Target, a lipocalin family protein from uncultured Alistipes sp. (possibly a single domain of it): MKKLLFFAAALFAAVSFSACSDDDNFDAGSIVGTWQYVREVGYEISHGEREDYDETINHQMLYTFNENGSGKLSEYGSDDNTFTWSMSGGNQLTISFTDEIDRARTYTIVKLTSSEMQLFYHIKALDEHGREFEQKFTMYFTR

Starting design, a 92-residue minibinder: SPHRFRIIQADINADSLDELIALLIEKLRIEDIQSIDVEEHEDADGNPVYVIKMRGYNARTGELFEYTVYAKPEEGDDGIIYRVQIIIEAAQ

Computed backbone of the complex, before any changes:
């Protein structure tokens, strides 16, 4: 008997999802500047178990986006973390931190005004036993 | 933001599985390795897929994590490229 289905299922489970937002194209110049990260709302599934959350950021946590595609995360009590960023598809924002493996996350911009920004993230994966891992959340920023 | 896990996907050039593991330890900044376990599996086409489980401390935060790495070797222009998925969880 073949053991091939287990391996295929584990490898195919790692998926990133974009938000179903088809209406907005955002100008990269509108992101440039410094944003206070204030709230995160969503859920996580690990090993098939779901936990919902709505977290307020109760300390200074600033994302600075520079026009040249560089940026930094400044958090009270921590050294700054640098990143690069770029936009694609009119509403996709990729942020890549360089302090570990160069980890890029691509967010969907679901709101961007002069004073508010909202970034959506969704990813799913399975472990080698077929158990679900999922993160789905929105980050809220003000300036 | 108190995420219970992180999923990382990356392509990593390495000449061997041992080199891949060393690069992962360096790039994930894992210290005081508690364990490393490697299993070889096959995908639907019979090609190798490795499951690498590591337990150790993150150098920057001091937290104990469990790392589950799924690594699939592919031939690239400059040798082997490992396509990896990494699940990082706080150790229980």
């Amino acid at each position: 008997m073949k053991k091939l289905l287990f391996f295929a299922a584990a490898l195919f489970a790692a998926v990133s999802f974009s938000a179903c937002s088809d209406d907005d194209n955002f100008d990269a110049g509108s992101i440039v500047g410094t944003w206070q990260y204030v709230r995160e709302v969503g859920y996580e599934i690990s090993h098939g178990e779901r936990e919902d959350y709505d977290e307020t950021i109760n300390h200074q946590m600033l994302y600075t986006f520079n026009e040249n595609g560089s940026g930094k995360l400044s958090e009270y009590g921590s050294d700054d973390n640098t990143f690069t960023w770029s936009m694609s598809g009119g509403n996709q924002l990729t942020i890549s931190f360089t302090d570990e493996i160069d980890r890029a996350r691509t967010y969907t911009i679901v709101k961007l005004t002069s004073s508010e920004m909202q970034l959506f993230y969704h990813i799913k994966a399975l472990d080698e036993h077929g158990r679900e891992f999922e993160q789905k959340f929105t980050m809220y920023f003000t300036r | 933001s108190p995420h219970r896990f992180r999923i990382i996907q990356a392509d990593i050039n390495a000449d061997s599985l041992d080199e891949l593991i060393a690069l992962l330890i360096e790039k994930l900044r894992i210290e005081d390795i508690q364990s490393i376990d490697v299993e070889e599996h096959e995908d639907a086409d019979g090609n190798p897929v490795y499951v690498i489980k590591m337990r150790g401390y993150n150098a920057r935060t001091g937290e104990l994590f469990e790392y589950t790495v799924y690594a699939k070797p592919e031939e690239g222009d400059d040798g082997i490229i490992y396509r990896v998925q990494i699940i990082i969880e706080a150790a229980q």

The site combined target strands, carrying Glu44, Ile123 and Phe133, with loops carrying Ile101, Arg103 and Glu128. The starting binder met it mainly through its N-terminus and strands. All structures and binding outcomes were computed from modelled interfaces, and none was measured. Every substitution was in the binder.

## Mutant 1: Gln9Leu

Gln9Leu was predicted to improve binding over the starting design. In the first strand, Gln9 had only grazed target Ala14, Val15 and Ile123, whereas leucine rested against Ala14 and Arg103. A nonpolar side chain may have fitted better beside the long aliphatic stem of that arginine, although the binder's N-terminal contacts also rearranged. Leu9 was carried forward.

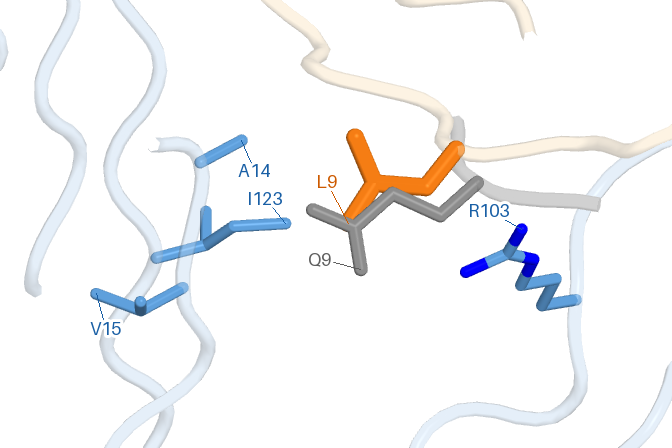
Gln9Leu near target Ala14, Val15, Arg103 and Ile123, with the old side chain gray, the new one orange and target residues blue. Throughout, dashed lines are the polar contacts of just the one model drawn; the description keeps to bonds found in a majority of the models.

## Mutant 2: Ile87Leu

The Ile87Leu change seemed to do little to predicted binding. Either isomer lay against target Phe133 from the fifth strand, although binder Phe5 lost its contact with that ring. The position apparently tolerated both aliphatic shapes, and Ile87 stayed.

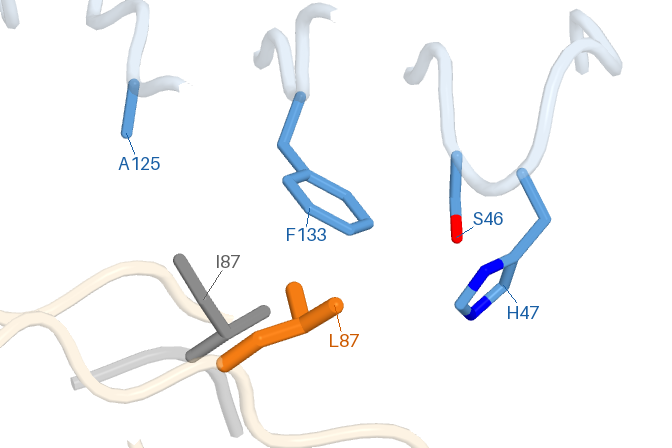
Ile87Leu near target Ser46, His47, Ala125 and Phe133.

## Mutant 3: Phe5Asn

Against the best design so far, the computed outcome of Phe5Asn was strongly negative. The first-strand phenylalanine had covered target Glu44, Ser46, Phe133 and Gln135. Asparagine kept only the backbone hydrogen bond to Gln135, and the binder moved. The surface buried by the ring probably mattered, and a small polar amide could not replace it. Phe5 was retained.

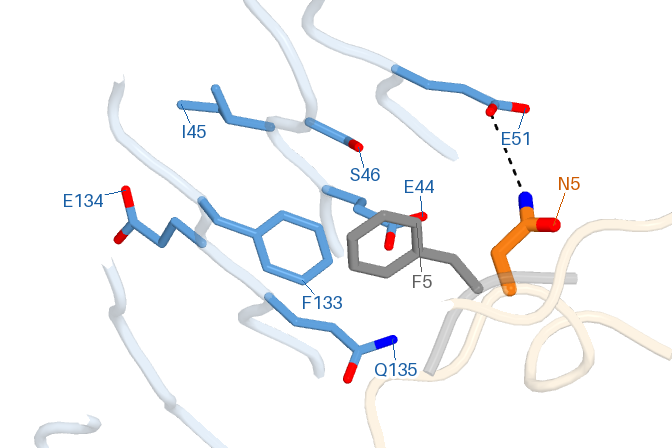
Phe5Asn near target Glu44, Ser46, Phe133 and Gln135.

## Mutant 4: His41Met

For the His41Met mutant, predicted affinity stayed about level. In the second strand, histidine had touched target Phe7, while methionine lay against target Glu128. Binder Leu9 also lost target Ala14. One contact seemed to stand in for another, and the substitution was not kept.

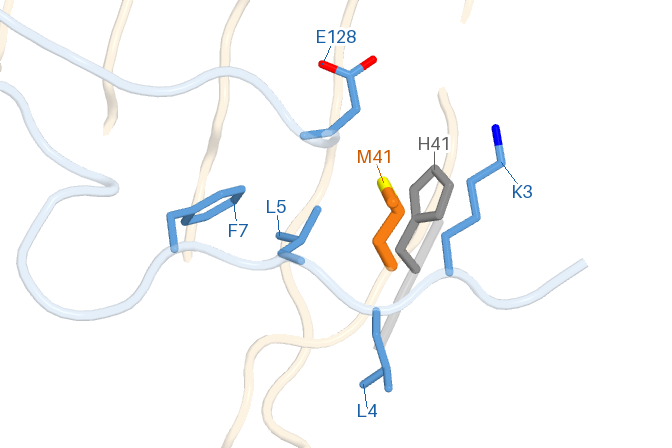
His41Met near target Leu5, Phe7 and Glu128.

## Mutant 5: Leu9Glu and Glu89Ser

With Leu9Glu and Glu89Ser, modelled binding roughly held. Glu9 touched target Phe12 in place of Ala14 and Arg103, and the short Ser89, in the fifth strand, lost the glutamate's hydrogen bonds to target Ser46 and His47. The binder repositioned, with Ser1 hydrogen bonding to target Glu40 and Pro2 reaching target Arg105 and Met139. These gains may have offset the losses. Neither substitution was kept.

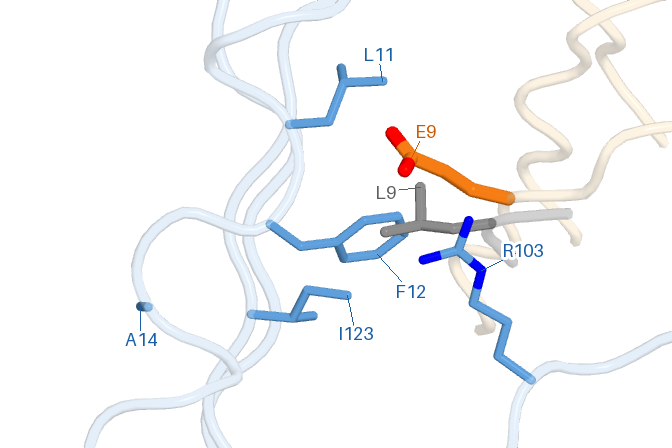
Leu9Glu near target Phe12, Ala14, Arg103 and Ile123.

## Mutant 6: His3Phe and Tyr70Arg

The His3Phe and Tyr70Arg pair seemed to hurt predicted binding. In the N-terminal loop, phenylalanine could not reproduce the histidine's hydrogen bond to target Glu40. In the fourth strand, Tyr70 had contacted target Leu11, Asp127, Glu128 and Phe133, hydrogen bonding to Glu128. Arginine found no lasting partner despite the nearby acids, and the binder shifted. Either loss could have been responsible, and both substitutions were dropped.

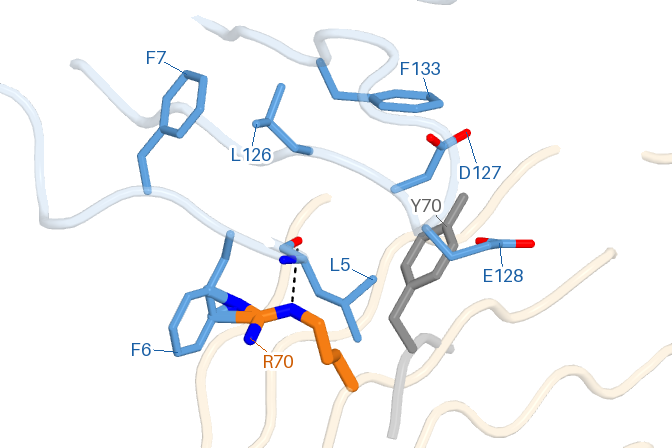
Tyr70Arg near target Asp127, Glu128 and Phe133.

## Mutant 7: Arg60His and Gln85Glu

The computed outcome of Arg60His with Gln85Glu was far poorer binding, with no reliable placement of the binder. Loop residue Arg60 had only brushed target Asp79. Gln85, in the fifth strand, had contacted target Phe12, Ala14 and Ala125 and hydrogen bonded to the backbone of Ala14 and Leu126. Glutamate lacks the amide's hydrogen bond donor, a plausible but unisolated cause. The pair was discarded.

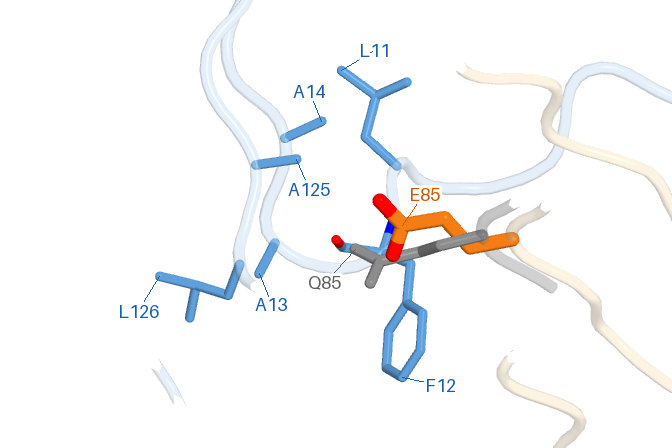
Gln85Glu near target Phe12, Ala14, Ala125 and Leu126.

## Mutant 8: Glu40Met and Ile81Asp

For the mutant with Glu40Met and Ile81Asp, predicted affinity rose. Neither position, in the second and fifth strands respectively, touched the target consistently before or after. Elsewhere, binder Ile7 gained target Lys124, while Leu9 lost target Arg103 and Val49 lost target Leu11. These contacts did not explain the improvement. Both substitutions were carried forward.

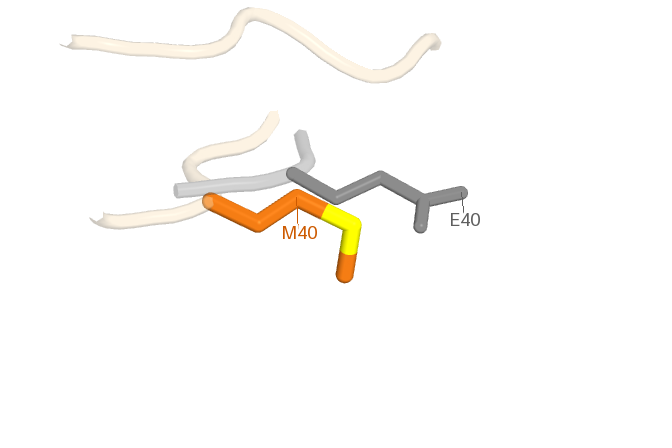
Glu40Met, with no target residue close enough to be drawn.

## Mutant 9: His41Arg and Arg83Asp

His41Arg with Arg83Asp improved modelled binding. His41 by then lay against target Glu128, and arginine added a salt bridge to that contact. In the fifth strand, Asp83 formed a salt bridge with target Arg103, where Arg83 had lacked a stable partner. The binder shifted, Leu9 regained Arg103 and hydrogen bonded to it backbone to backbone, and Ser1 bonded to target Glu55. Better charge matching probably contributed, although neither substitution was tested alone. Both were carried forward.

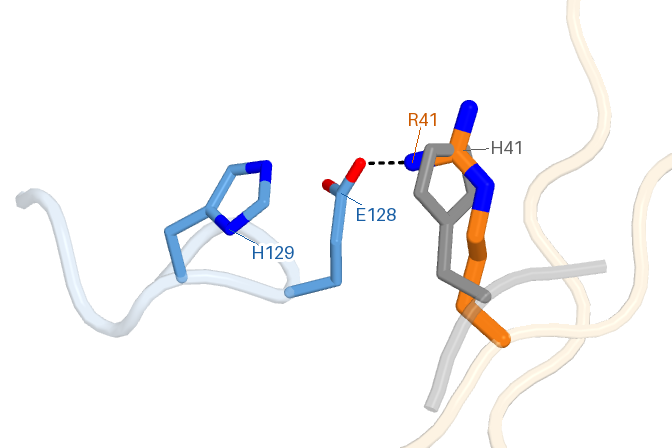
His41Arg near target Glu128 and His129.

## Mutant 10: Ala10Glu and Glu42Gln

The Ala10Glu and Glu42Gln changes seemed to hurt predicted binding severely, leaving no dependable binding mode. First-strand Ala10 had sat against target Ile101, while second-strand Glu42 had only skimmed target Glu128. A longer, charged side chain may have fitted poorly against the nonpolar isoleucine, but the two effects could not be separated. Neither substitution was kept.

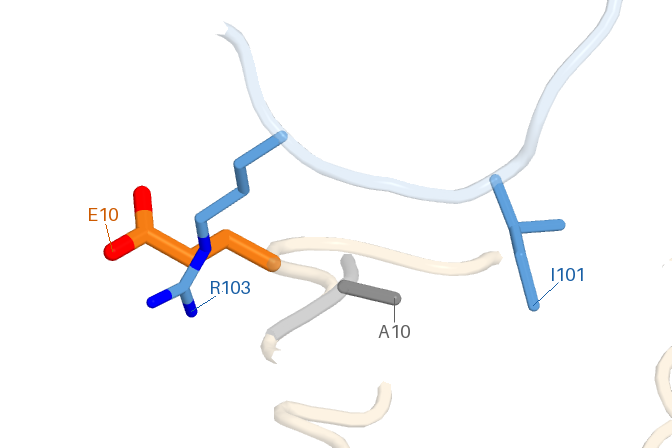
Ala10Glu near target Ile101 and Arg103, with the mutant laid onto the earlier design's pose.

## Mutant 11: Ala44Leu and Val51Phe

Compared with the best design so far, Ala44Leu with Val51Phe was computed to be negative for binding. Both original residues had lightly touched target Glu128. Leu44, in a loop, made no persistent contact, while third-strand Phe51 pressed against Glu128. The binder moved, separating Tyr70 from target Asp127 and Phe133, and Glu89 from target Ser46. New contacts with target Ala125 and Ser78 apparently did not compensate, and the pair was dropped.

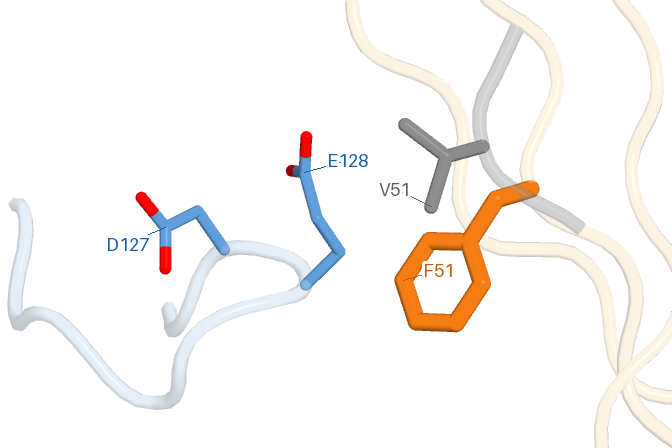
Val51Phe near target Asp127 and Glu128.

## Mutant 12: Ile8Leu and Ile86Val

For the Ile8Leu and Ile86Val mutant, predicted affinity fell sharply, and the binder could not be placed with confidence. First-strand Ile8 had rested against target Asp102, and fifth-strand Ile86 had been in marginal contact with target Ile101. These contacts did not account for so large an effect from conservative substitutions. Both isoleucines stayed.

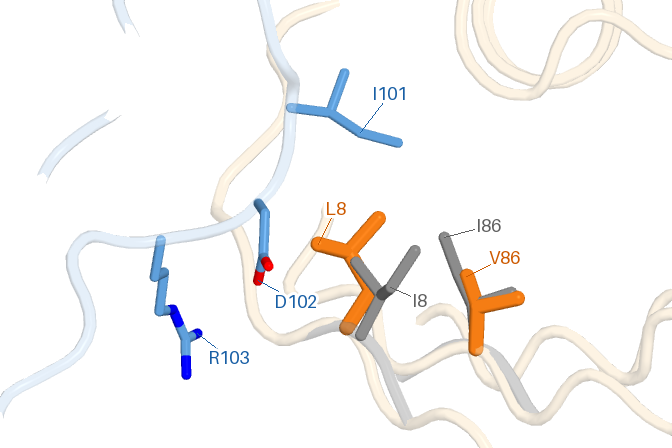
Ile8Leu and Ile86Val near target Ile101, Asp102 and Arg103, with the mutant laid onto the earlier design's pose.

## Mutant 13: His3Tyr and Ala10Tyr

With His3Tyr and Ala10Tyr, modelled binding worsened greatly, and no trustworthy complex emerged. His3 had only grazed target Glu55, whereas Ala10 had directly contacted target Ile101. Like glutamate before it, tyrosine may have been too large for position 10, although His3Tyr could also have contributed. The pair was discarded.

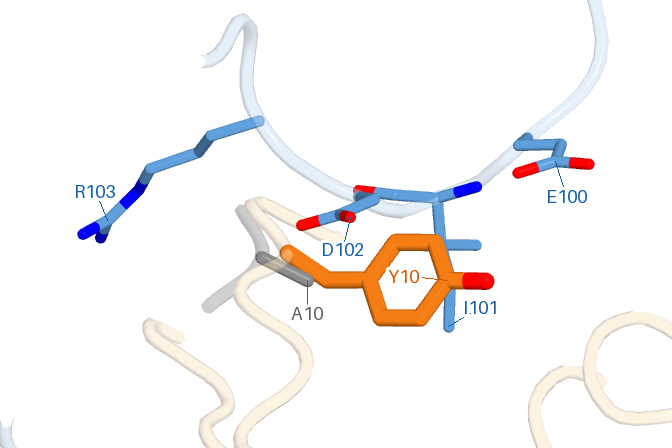
Ala10Tyr near target Ile101, Asp102 and Arg103, with the mutant laid onto the earlier design's pose.

## Mutant 14: Leu9Trp and Gln85Phe

The Leu9Trp and Gln85Phe changes seemed to do considerable harm to predicted binding. Trp9 kept the leucine's contacts with target Arg103 and Ile123, including the backbone bond, and added target Phe7 and Ala125. Phe85 also spread across more target residues but lost the glutamine's hydrogen bond to the Leu126 backbone. Binder Arg41 approached the like-charged target Arg131, and Ile12 left target Ile101. Broader aromatic contact apparently did not repay these costs, and neither substitution was kept.

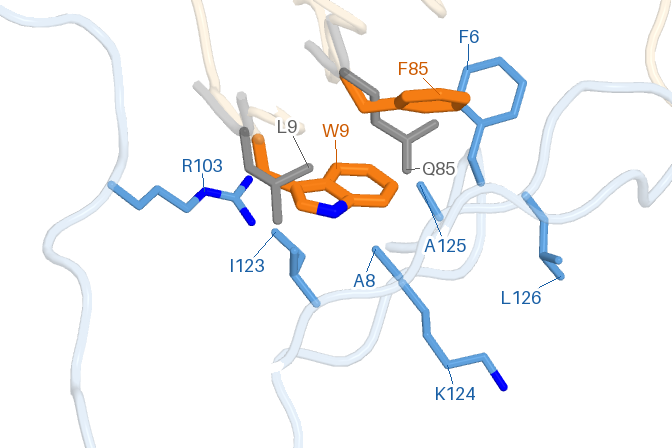
Leu9Trp and Gln85Phe near target Arg103, Ile123, Ala125 and Leu126.

## Mutant 15: Ser1His

The computed outcome of Ser1His was negative. The N-terminal serine had nestled against target Tyr53 and Glu55, hydrogen bonding to Glu55 and, through the backbone, to Glu44. Histidine kept only a faint contact with Glu55, and binder Ile12 lost target Ile101. New salt bridges from binder Arg4 to target Glu44 and Glu51 did not make up the difference. A small polar residue seemed to suit this acidic patch, and Ser1 stayed.

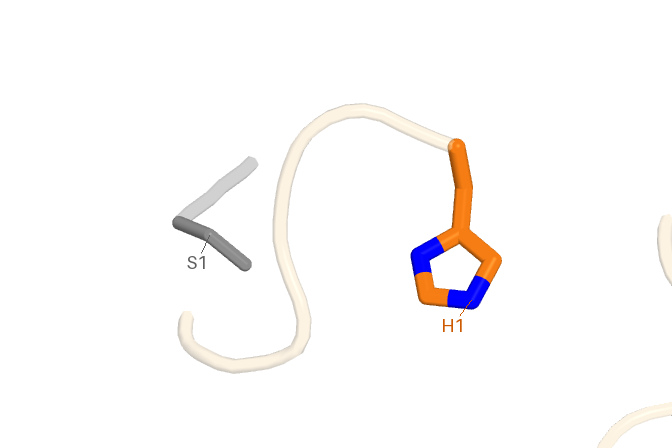
Ser1His, with the old binder laid onto the new pose and no target residue close enough to be drawn.

## Mutant 16: Arg41Pro

For the Arg41Pro mutant, predicted affinity stayed about level. Proline still touched target Glu128 but gave up the salt bridge, which therefore appeared dispensable. This agreed with the neutral His41Met result and suggested, without proving it, that Asp83 or the accompanying repositioning mattered more in mutant 9. Arg41 was retained.

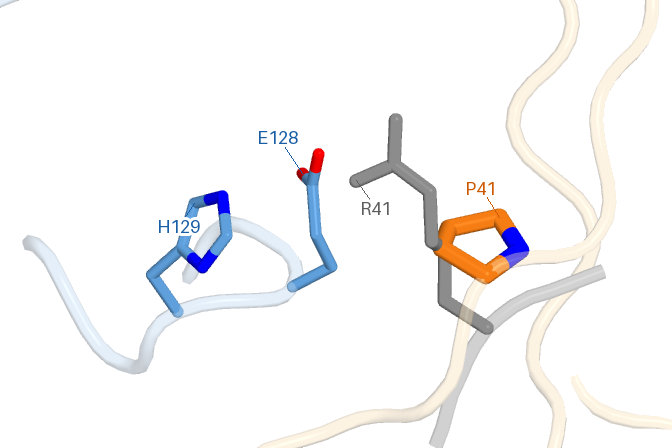
Arg41Pro near target Glu128 and His129.

## Mutant 17: Ile7Trp and Ala10Phe

Ile7Trp with Ala10Phe made modelled binding much worse, with no credible docking arrangement. First-strand Ile7 had fitted against target Ile123, Phe133 and Glu134, with a backbone hydrogen bond to Arg105. Tryptophan may have crowded that space, and phenylalanine may have done likewise where Ala10 met target Ile101. Every enlargement of Ala10 had fared badly, though always alongside another substitution. The pair was dropped.

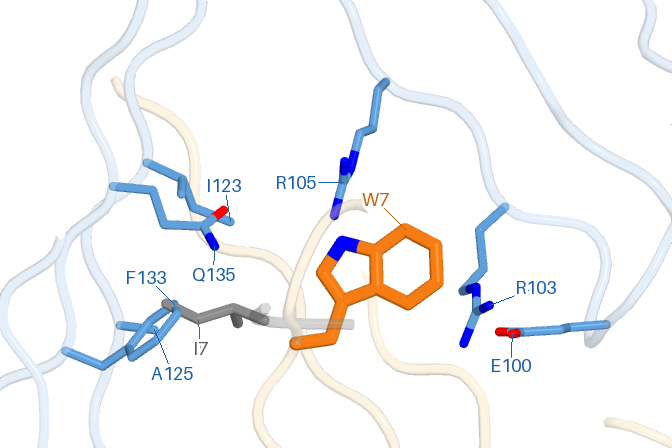
Ile7Trp near target Arg105, Ile123, Ala125 and Phe133.

## Mutant 18: Tyr70Ala and Asp83Pro

The Tyr70Ala and Asp83Pro changes seemed to hurt predicted binding badly, and the binder's position became uncertain. Alanine removed the ring that had lain against target Asp127 and Phe133. Proline removed the charge paired with target Arg103 and may also have distorted the fifth strand. The contribution of each was unresolved, and neither was kept.

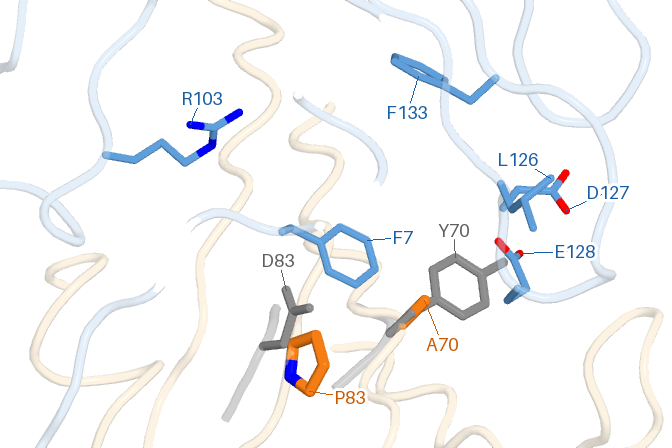
Tyr70Ala and Asp83Pro near target Arg103, Asp127 and Phe133.

## The final design and what the target favored

Mutant 9 was the best design overall, carrying Gln9Leu, Glu40Met, His41Arg, Ile81Asp and Arg83Asp. It was predicted to bind far better than the starting design, and its interface was modelled with confidence.

Final sequence: SPHRFRIILADINADSLDELIALLIEKLRIEDIQSIDVEMREDADGNPVYVIKMRGYNARTGELFEYTVYAKPEEGDDGIDYDVQIIIEAAQ

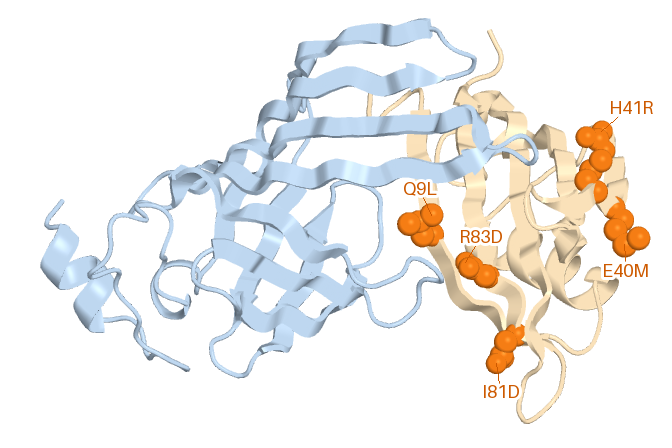
The whole final complex, with the target pale blue, the binder pale orange and side chains that differ from the start as orange spheres.

The predictions favored a binder whose first strand ran along target Ile101 to Arg105, forming backbone hydrogen bonds, with nonpolar side chains gathered around target Ile123 and Phe133. Single substitutions supported an aromatic ring at binder position 5, a small polar residue at position 1 and leucine over glutamine at position 9, although glutamate there was tolerated alongside Glu89Ser. Position 87 accepted isoleucine or leucine, and position 41 was permissive.

Paired substitutions gave less certain guidance. There, the predictions favored isoleucine at position 7, alanine at 10 against target Ile101, tyrosine at 70 against target Asp127 and Phe133, an acid at 83 facing target Arg103, and glutamine at 85 bonded to the target Leu126 backbone. They argued against removing the rings at positions 5 and 70, enlarging position 10, placing tryptophan at 7 or 9, or giving up the amide at 85 for extra contact surface.